# Tuning a two-helix grip on a ferredoxin, round by round

## The surface to be covered

The target was a ferredoxin from Haloferax, possibly one domain of a longer protein. Ferredoxins are small iron-sulfur proteins that carry electrons. The binder, a minibinder of 67 residues, covered a surface made of three neighboring parts. One was the loop around D12, I14 and F15, which offers an acid beside nonpolar side chains. The next was the helix carrying A16, L18, T19 and R20, with a positive charge at R20 and the acid E26 close by. The third was the stretch from K67 to P71, mostly small and nonpolar.

Two binder helices did the work. Helix 1 set Y6, Y10 and I17 against the target, with R3 and R7 near its acids. Helix 2 placed D28 and D31 by R20, H35 and H38 by the K67–P71 stretch, and K42 by D12.

All structures and binding effects described here were computed; none was measured in a laboratory.

Target sequence: MFEIEIDRDACDGIFACLTRDERFIEDDDGLATVDPNAAGVVSVSRDGDRVVATVDGDIDDANLAAKACPPNAIVIREAET

Starting binder sequence: SIRGVYREIYLKIKKIIEKHGGKESVLDRADELNHDLHYLWKNSNLSEEELKKIMFERFEKFVKEVN

Co-folded model of the target and the binder:
């Protein structure tokens, strides 16, 4: 299980992440977010400019999406038990 | 606007990736293009018009490289 954190203030709407991981979608403001209905997505929350998703699934595509993001708006954090 | 140009380039990149069946080498080149364009956008003193011109030129180079 891992977390996807998106900083909406840093996101420039480039959508490199959407090309790498299908769990990422465009929100109504033209910025990246996580689809709460995507496979493995446990929860998605937003507090202002911070989007945090908890995912039980493949971390490799999420890491590729984070690396693809030029402004580094995406952080992947592995959950510890 | 520059963000509008980025969105247009994203849609074009998505189509190119689909045309190549999601080939990883094409995805890697697309990542490089996106980083290159972002660096140009944030670190140049170019006019908006000149910046748009260069962004599309670099996109066309990407297309040639993957075809």
């Amino acid at each position: 299980m891992f977390e996807i954190e998106i900083d909406r203030d840093a996101c420039d709407g480039i959508f490199a992440c959407l090309t790498r991981d299908e769990r990422f979608i465009e929100d109504d403001d033209g910025l990246a977010t996580v689809d709460p209905n995507a496979a493995g997505v446990v929860s998605v929350s937003r507090d202002g400019d911070r989007v945090v998703a908890t995912v039980d699934g493949d971390i490799d595509d999420a890491n590729l999406a984070a690396k693809a993001c030029p402004p580094n708006a995406i952080v992947i954090r592995e959950a510890e038990t | 606007s520059i963000r509008g140009v980025y969105r247009e380039i994203y849609l074009k990149i998505k189509k190119i990736i689909e045309k190549h069946g999601g080939k990883e080498s094409v995805l890697d080149r697309a990542d490089e293009l996106n980083h290159d364009l972002h660096y140009l956008w944030k670190n140049s003193n170019l006019s908006e018009e000149e910046l748009k011109k260069i962004m599309f030129e670099r996109f066309e180079k990407f297309v040639k490289e993957v075809n």

Each round applied one or two substitutions to the incumbent, the best design so far, and the result was compared with that incumbent.

## The I14 loop and the A68–P70 stretch

Round 1 combined I13R on helix 1 with H35F on helix 2. Model output for I13R with H35F: plainly improved binding to the target, so both entered the incumbent. I13 had made no steady contact, whereas the side chain of R13 hydrogen-bonded to the backbone of the target's I14 and F15. H35 had hydrogen-bonded to the backbone of K67 and rested on A68 and P70; F35 gave up that bond and lay against A68, C69 and P70. A nonpolar ring probably suits that patch, but the pair was not separated.

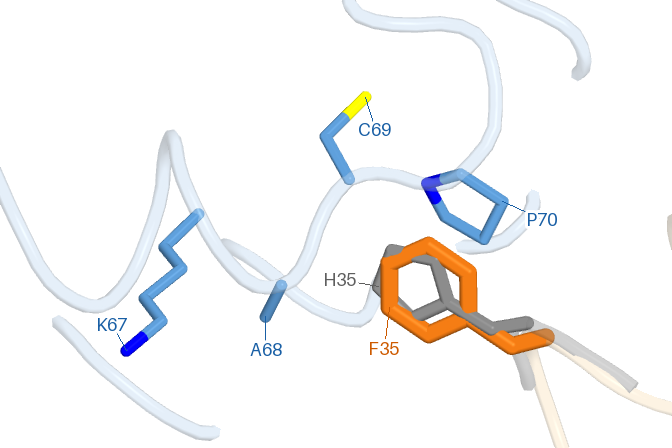
Close-up of H35F, with the old side chain in gray, the new one in orange, and the target's K67, A68, C69 and P70 in blue. Each close-up shows one of several predicted models, with close polar atoms joined by dashes; a bond that most other predictions lack is treated as absent in the text.

Round 2 tried Y6W on helix 1. After Y6W, the predicted affinity for the target was much higher, and W6 joined the incumbent. Both side chains packed against the target's I14. Nearby, the binder's R3 now hydrogen-bonded to the backbone of D12 instead of C11. A likely reason is that tryptophan offers I14 a large aromatic face without tyrosine's polar hydroxyl.

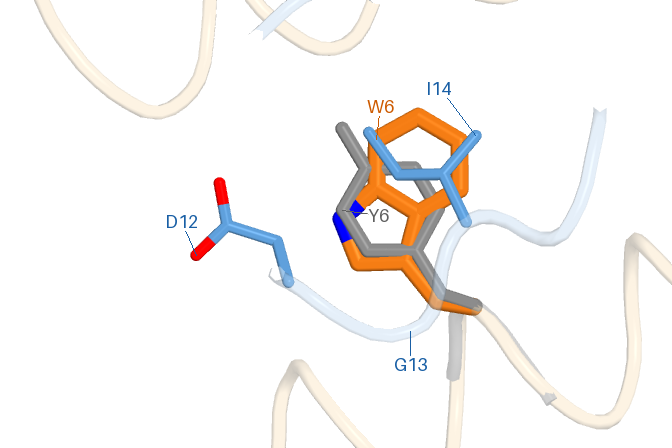
Close-up of Y6W beside the target's D12, G13 and I14.

Round 3 tried H38W on helix 2. H38W, when placed in the incumbent, left predicted binding about where it was, and H38 was kept. The histidine hydrogen-bonded to the target's D12 and packed on I14, P70 and P71. The tryptophan did all of this too, which fits the tie: both are aromatic rings able to form a hydrogen bond.

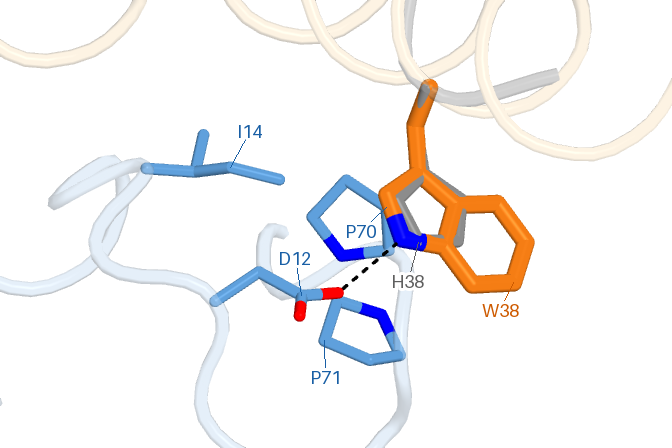
Close-up of H38W beside the target's D12, I14, P70 and P71.

## The T19–R20 edge and the E26 corner

Round 4 tried L27F, near the start of helix 2. For the binder carrying L27F, the association with the target was predicted to be plainly disfavored relative to the incumbent, which stood. L27 only grazed the target's T19 and R20, while F27 packed on both. Yet the binder's I17, on helix 1, lost its own contact with T19. The bulkier ring may have disturbed its surroundings; more contact at one position did not mean a better interface.

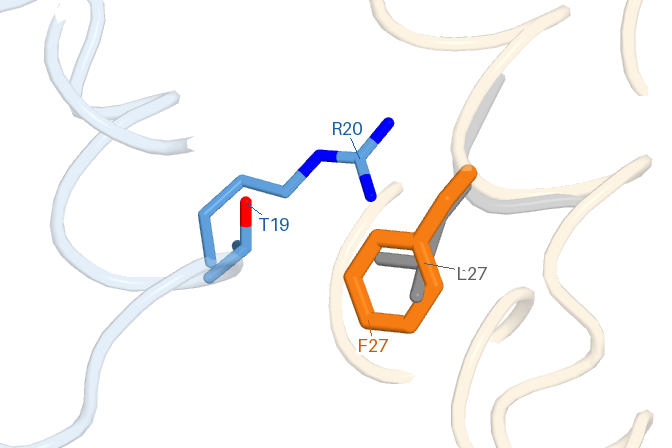
Close-up of L27F beside the target's T19 and R20.

Round 5 paired W6F with F35H, the latter restoring the starting residue. Model output for W6F with F35H: essentially unaltered binding to the target, and the incumbent remained. F6 still packed on I14. H35 regained its hydrogen bond to the backbone of K67 and stayed against A68 and P70. Elsewhere, R3 lost its bond to D12, and Y10 and I17 came away from T19. The contacts do not explain why those losses cost nothing in the prediction.

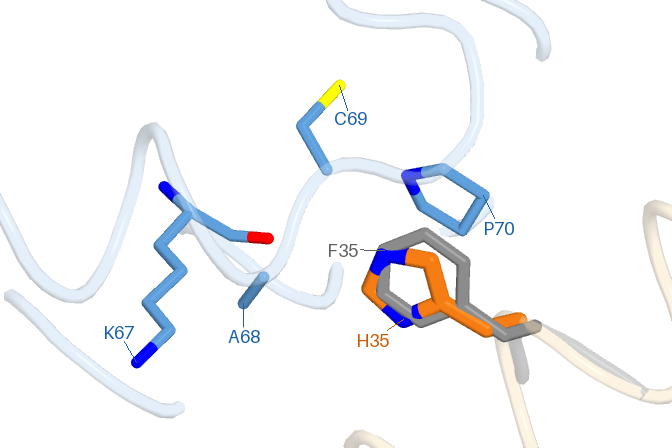
Close-up of F35H beside the target's K67, A68, C69 and P70.

Round 6 tried E49S on helix 3. After E49S, the predicted affinity for the target was about the same, and E49 was retained. Neither the glutamate nor the serine made a steady contact with the target. Losing a negative charge this far from the interface would be expected to matter little.

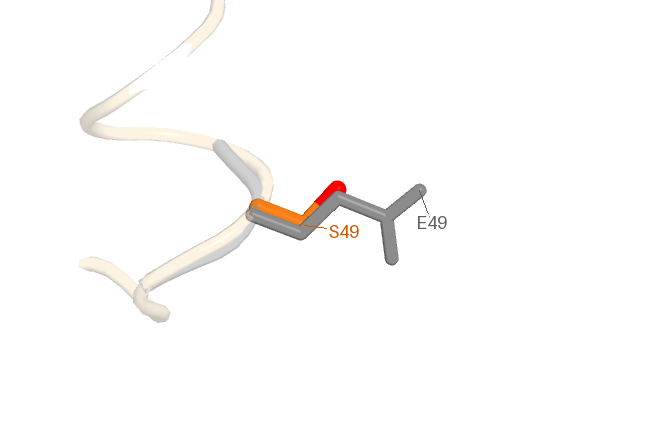
Close-up of E49S, with no target residue near enough to be drawn.

Round 7 tested W6F alone. W6F, when placed in the incumbent, left predicted binding much as it was, so W6 stayed. F6 packed on I14 as the tryptophan had; R3 lost its hydrogen bond to the backbone of D12, and F35 gained contact with C69. Phenylalanine, like tryptophan, lacks tyrosine's hydroxyl. That supports the inference that a less polar aromatic suits I14.

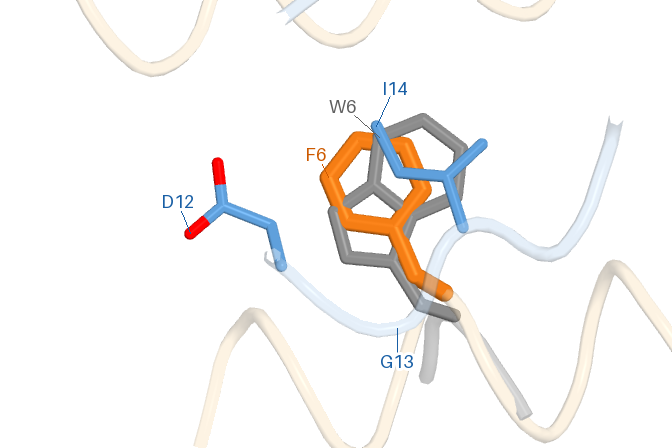
Close-up of W6F beside the target's D12, G13 and I14.

Round 8 joined R7D on helix 1 to L27F on helix 2. For the binder carrying R7D and L27F, the association with the target was predicted to be plainly disfavored relative to the incumbent, and neither was adopted. R7 had formed a salt bridge with the target's E26; D7 put a second negative charge near it, which should repel. F27 again packed on T19 and R20, while Y10 and I17 lost T19. Since L27F had already scored poorly alone, any cost of R7D remains unproven.

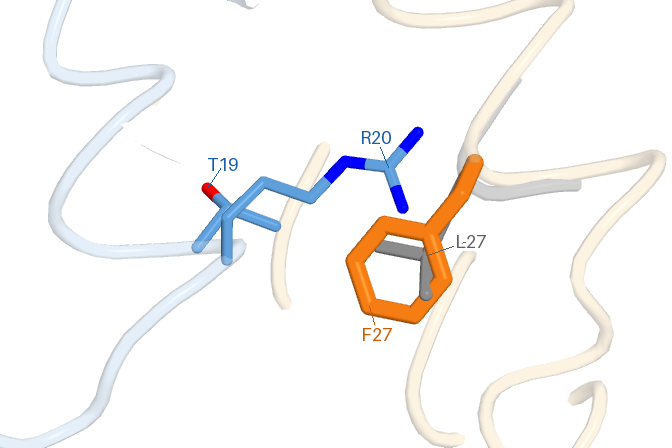
Close-up of L27F beside the target's T19 and R20.

Round 9 combined R7N with F35Y. Model output for R7N with F35Y: binding to the target roughly unaltered, and the incumbent held. N7 made no steady contact, so the salt bridge with E26 was gone. Y35 packed on A68, C69 and P70, and its side chain hydrogen-bonded to the backbone of K67 and C69. Those new bonds may have offset the lost charge pair, or neither change may matter much; the pairing cannot tell.

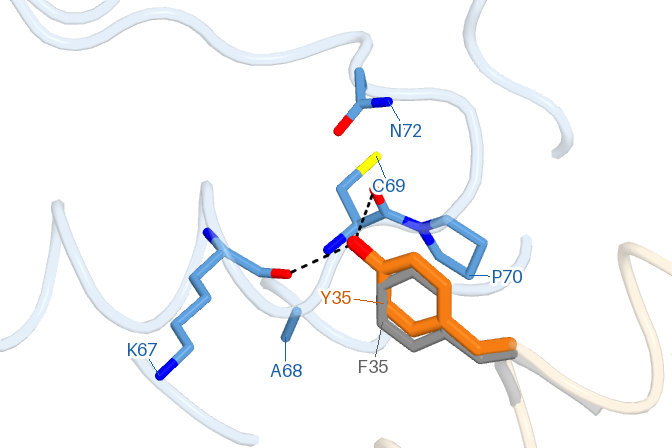
Close-up of F35Y beside the target's K67, A68, C69, P70 and N72.

## Around R20, I14 and D12

Round 10 tried D31L, in the middle of helix 2. After D31L, the predicted affinity for the target was much lower, and D31 was kept. The aspartate had formed a salt bridge with the target's R20 while packing on A68. The leucine still packed on A68 but had no charge to offer R20, the likeliest reason for the drop. Y10 and I17 on helix 1 also lost T19.

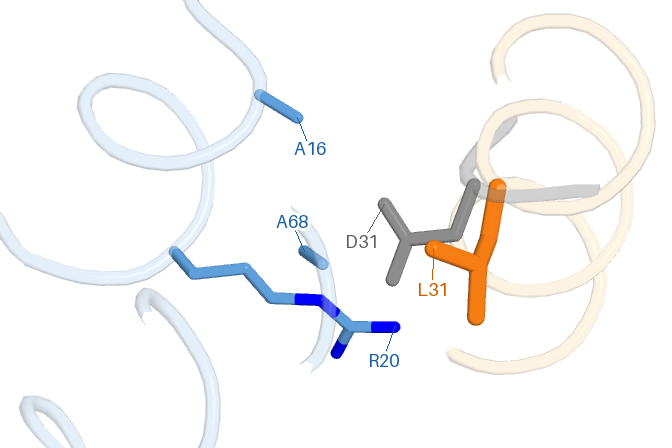
Close-up of D31L beside the target's A16, R20 and A68.

Round 11 paired W6L with D31W. W6L and D31W, when placed in the incumbent, shifted predicted binding very unfavorably, and both were dropped. The model placed neither new side chain with confidence, so their contacts cannot be read. What was given up is clearer: the aromatic ring against I14 and the negative charge facing R20. The missing charge probably hurt, as it seemed to with leucine at 31, but the share due to W6L is unknown.

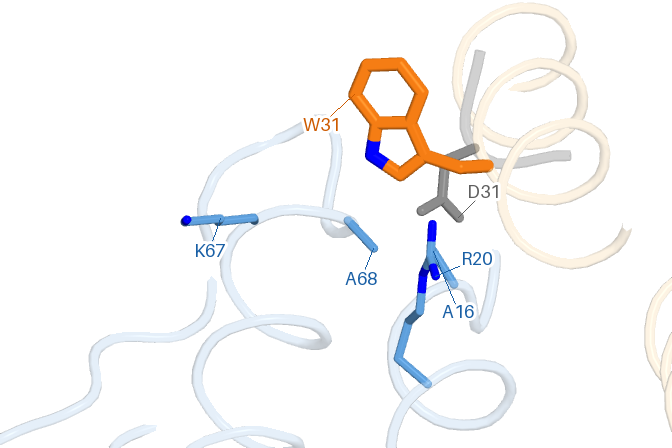
Close-up of D31W beside the target's A16, R20, K67 and A68.

Round 12 tried R7Q on helix 1. For the binder carrying R7Q, the association with the target was predicted to be about on par with the incumbent, which kept R7. The arginine's salt bridge with E26 gave way to a neutral side chain that merely brushed F15 and E26, and R3 lost its hydrogen bond to D12. The salt bridge at this corner therefore seems to add little in the model.

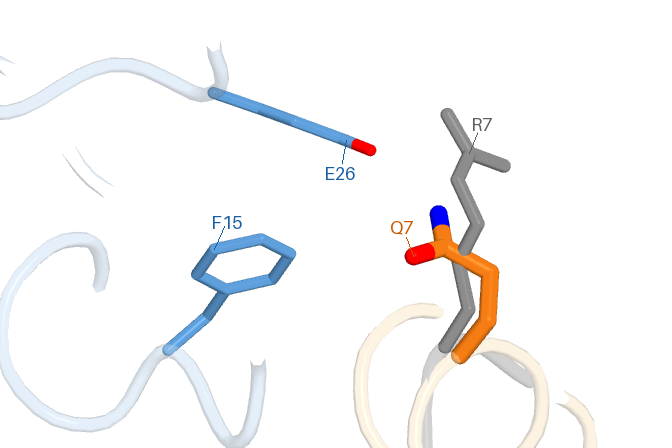
Close-up of R7Q beside the target's F15 and E26.

Round 13 combined N34A and K42R, both on helix 2. Model output for N34A with K42R: plainly impaired binding to the target, leaving the incumbent in place. N34 had packed on I14, whereas A34 only skimmed I14 and P70. R42, positively charged like the lysine, preserved the salt bridge with D12. The smaller side chain at 34 is thus the likelier culprit, though the two were never tested apart.

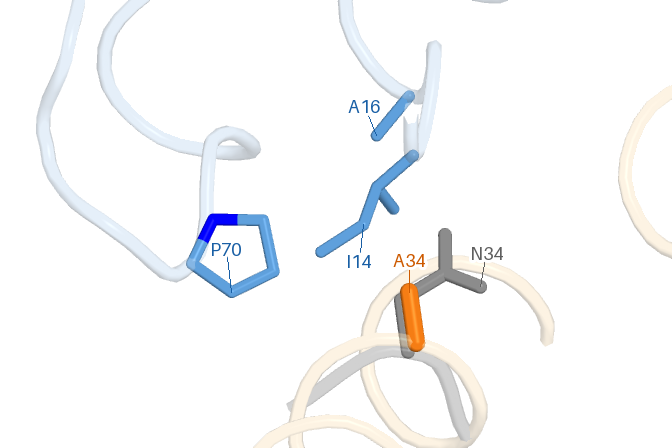
Close-up of N34A beside the target's I14, A16 and P70.

## Both helices, in and out of contact

Round 14 joined V5A on helix 1 to E32K on helix 2. After V5A and E32K, the predicted affinity for the target was plainly higher, and both became part of the incumbent. Neither position made steady contact with the target before or after. The one recorded gain was F35 packing on C69 as well. The contacts hardly explain the improvement, and neither substitution can be credited alone.

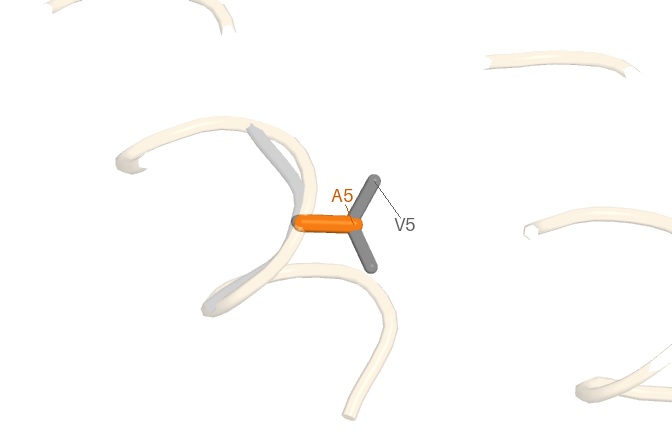
Close-up of V5A, with no target residue near enough to be drawn.

Round 15 paired L27T with F35D. L27T and F35D, when placed in the incumbent, shifted predicted binding plainly in the unfavorable direction, and neither was kept. L27 had packed on T19 and R20; T27 held only R20. F35 had covered A68, C69 and P70; D35 just skimmed A68 and P70. A charged acid is a poor match for that nonpolar patch, a probable part of the cost. R13 gained a hydrogen bond to the backbone of F15, without rescuing the design.

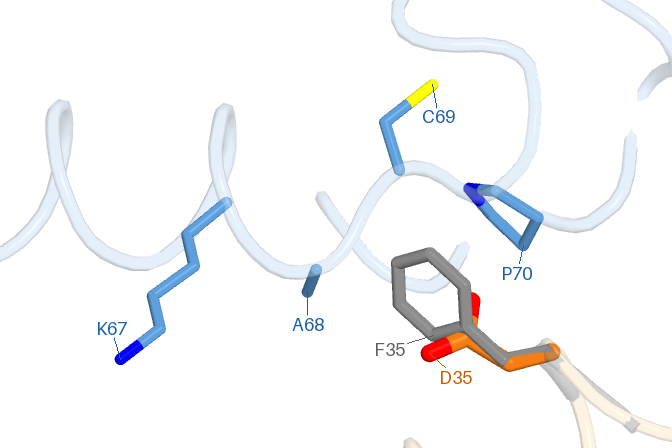
Close-up of F35D beside the target's K67, A68, C69 and P70.

Round 16 combined Y10R with H38R. For the binder carrying Y10R and H38R, the association with the target was predicted to be strongly disfavored relative to the incumbent, which was unchanged. R10 kept Y10's contacts with F15 and L18 and added a salt bridge with E26, but lost T19. R38 replaced a hydrogen bond to D12 with a salt bridge and still packed on I14, P70 and P71. I17 and L27 also lost T19. The new charge pairs apparently did not repay the loss of two aromatic rings.

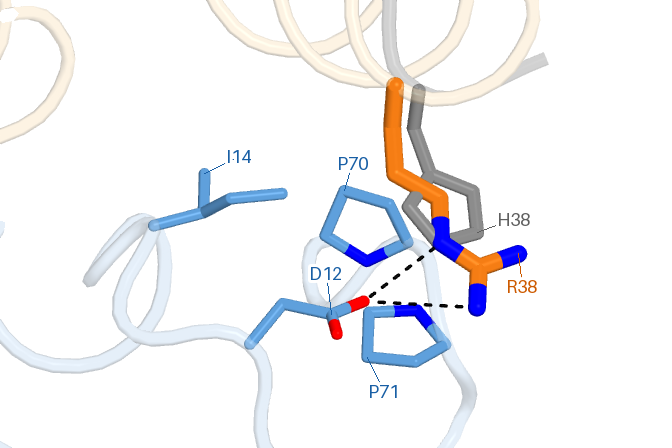
Close-up of H38R beside the target's D12, I14, P70 and P71.

Round 17 tried D28L on helix 2. Model output for D28L: plainly impaired binding to the target, so D28 was retained. The aspartate had formed a salt bridge with R20; the leucine only grazed that residue, and neighboring L27 lost T19. An uncharged side chain cannot answer the arginine's positive charge, which probably accounts for the decline.

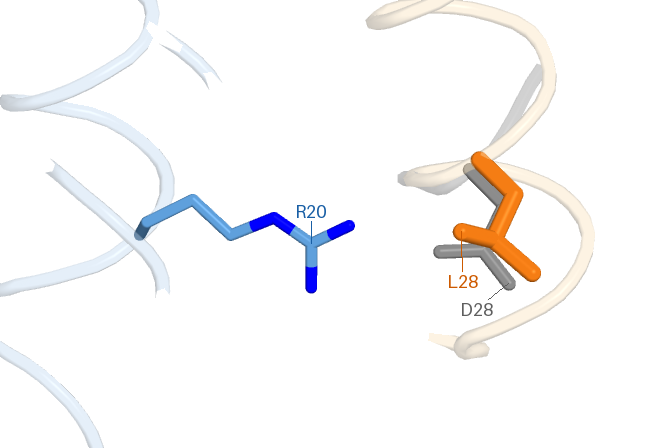
Close-up of D28L beside the target's R20.

Round 18 paired D28Q with F35D. After D28Q and F35D, the predicted affinity for the target was plainly lower, and the incumbent stood. Q28 is polar but neutral, and it touched R20 only lightly in place of the salt bridge. D35 again skimmed A68 and P70 where the phenylalanine had packed. Both losses are plausible causes, but their shares cannot be separated.

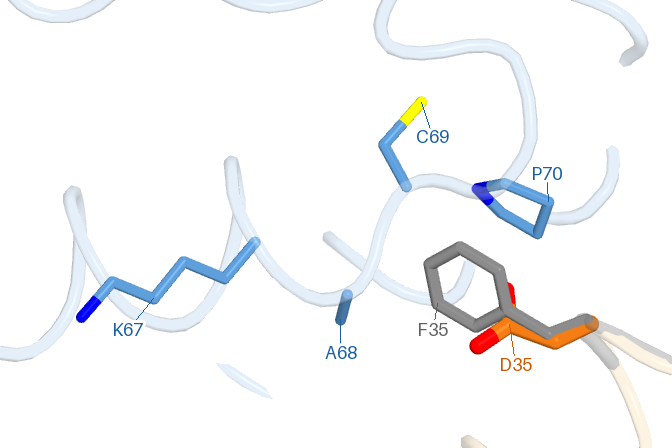
Close-up of F35D beside the target's K67, A68, C69 and P70.

The best design overall was the incumbent set in round 14, carrying V5A, Y6W, I13R, E32K and H35F. It was predicted to bind far better than the starting binder.

Final binder sequence: SIRGAWREIYLKRKKIIEKHGGKESVLDRADKLNFDLHYLWKNSNLSEEELKKIMFERFEKFVKEVN

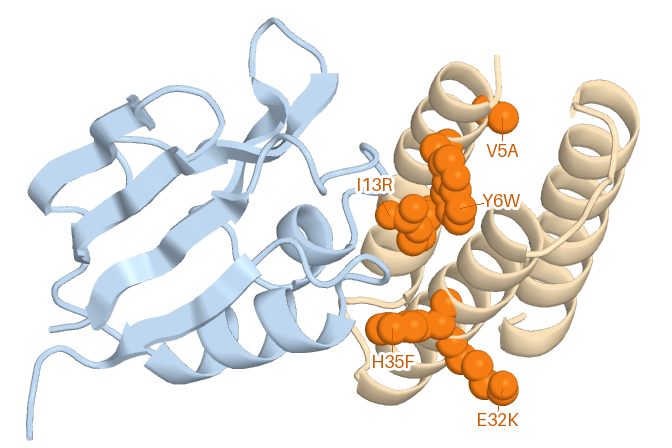
The whole final complex, with the target in pale blue, the binder in pale orange, and the side chains that differ from the start as orange spheres.

## What this target wants from a binder

The predictions favor negative charge facing the target's R20. D31 mattered most clearly, since leucine there was very costly, and D28 also earned its place. Nonpolar replacements at either position are best avoided.

Against I14, position 6 favors tryptophan or phenylalanine over tyrosine; leucine was tried only beside a damaging change at 31. Position 34 appears to need more than alanine, though that test was shared with K42R.

Over A68, C69 and P70, position 35 suits an aromatic ring. Histidine and tyrosine held level in paired tests, while aspartate appeared only in losing pairs. Position 38 accepts histidine or tryptophan. Arginine at 10 and 38 together was very unfavorable, so the aromatic pair is the safer choice.

At the T19–R20 edge, position 27 favors leucine: phenylalanine was worse alone, and threonine fell short in a pair. Position 7 is forgiving, as neutral glutamine matched arginine despite losing the salt bridge with E26. An acid there remains a risk. A positive charge at 42 suits D12.

R13 arrived in a winning pair, as did A5 and K32, so their separate worth is unsettled. The last two are also a reminder that positions without target contact can accompany a predicted gain that the interface does not explain.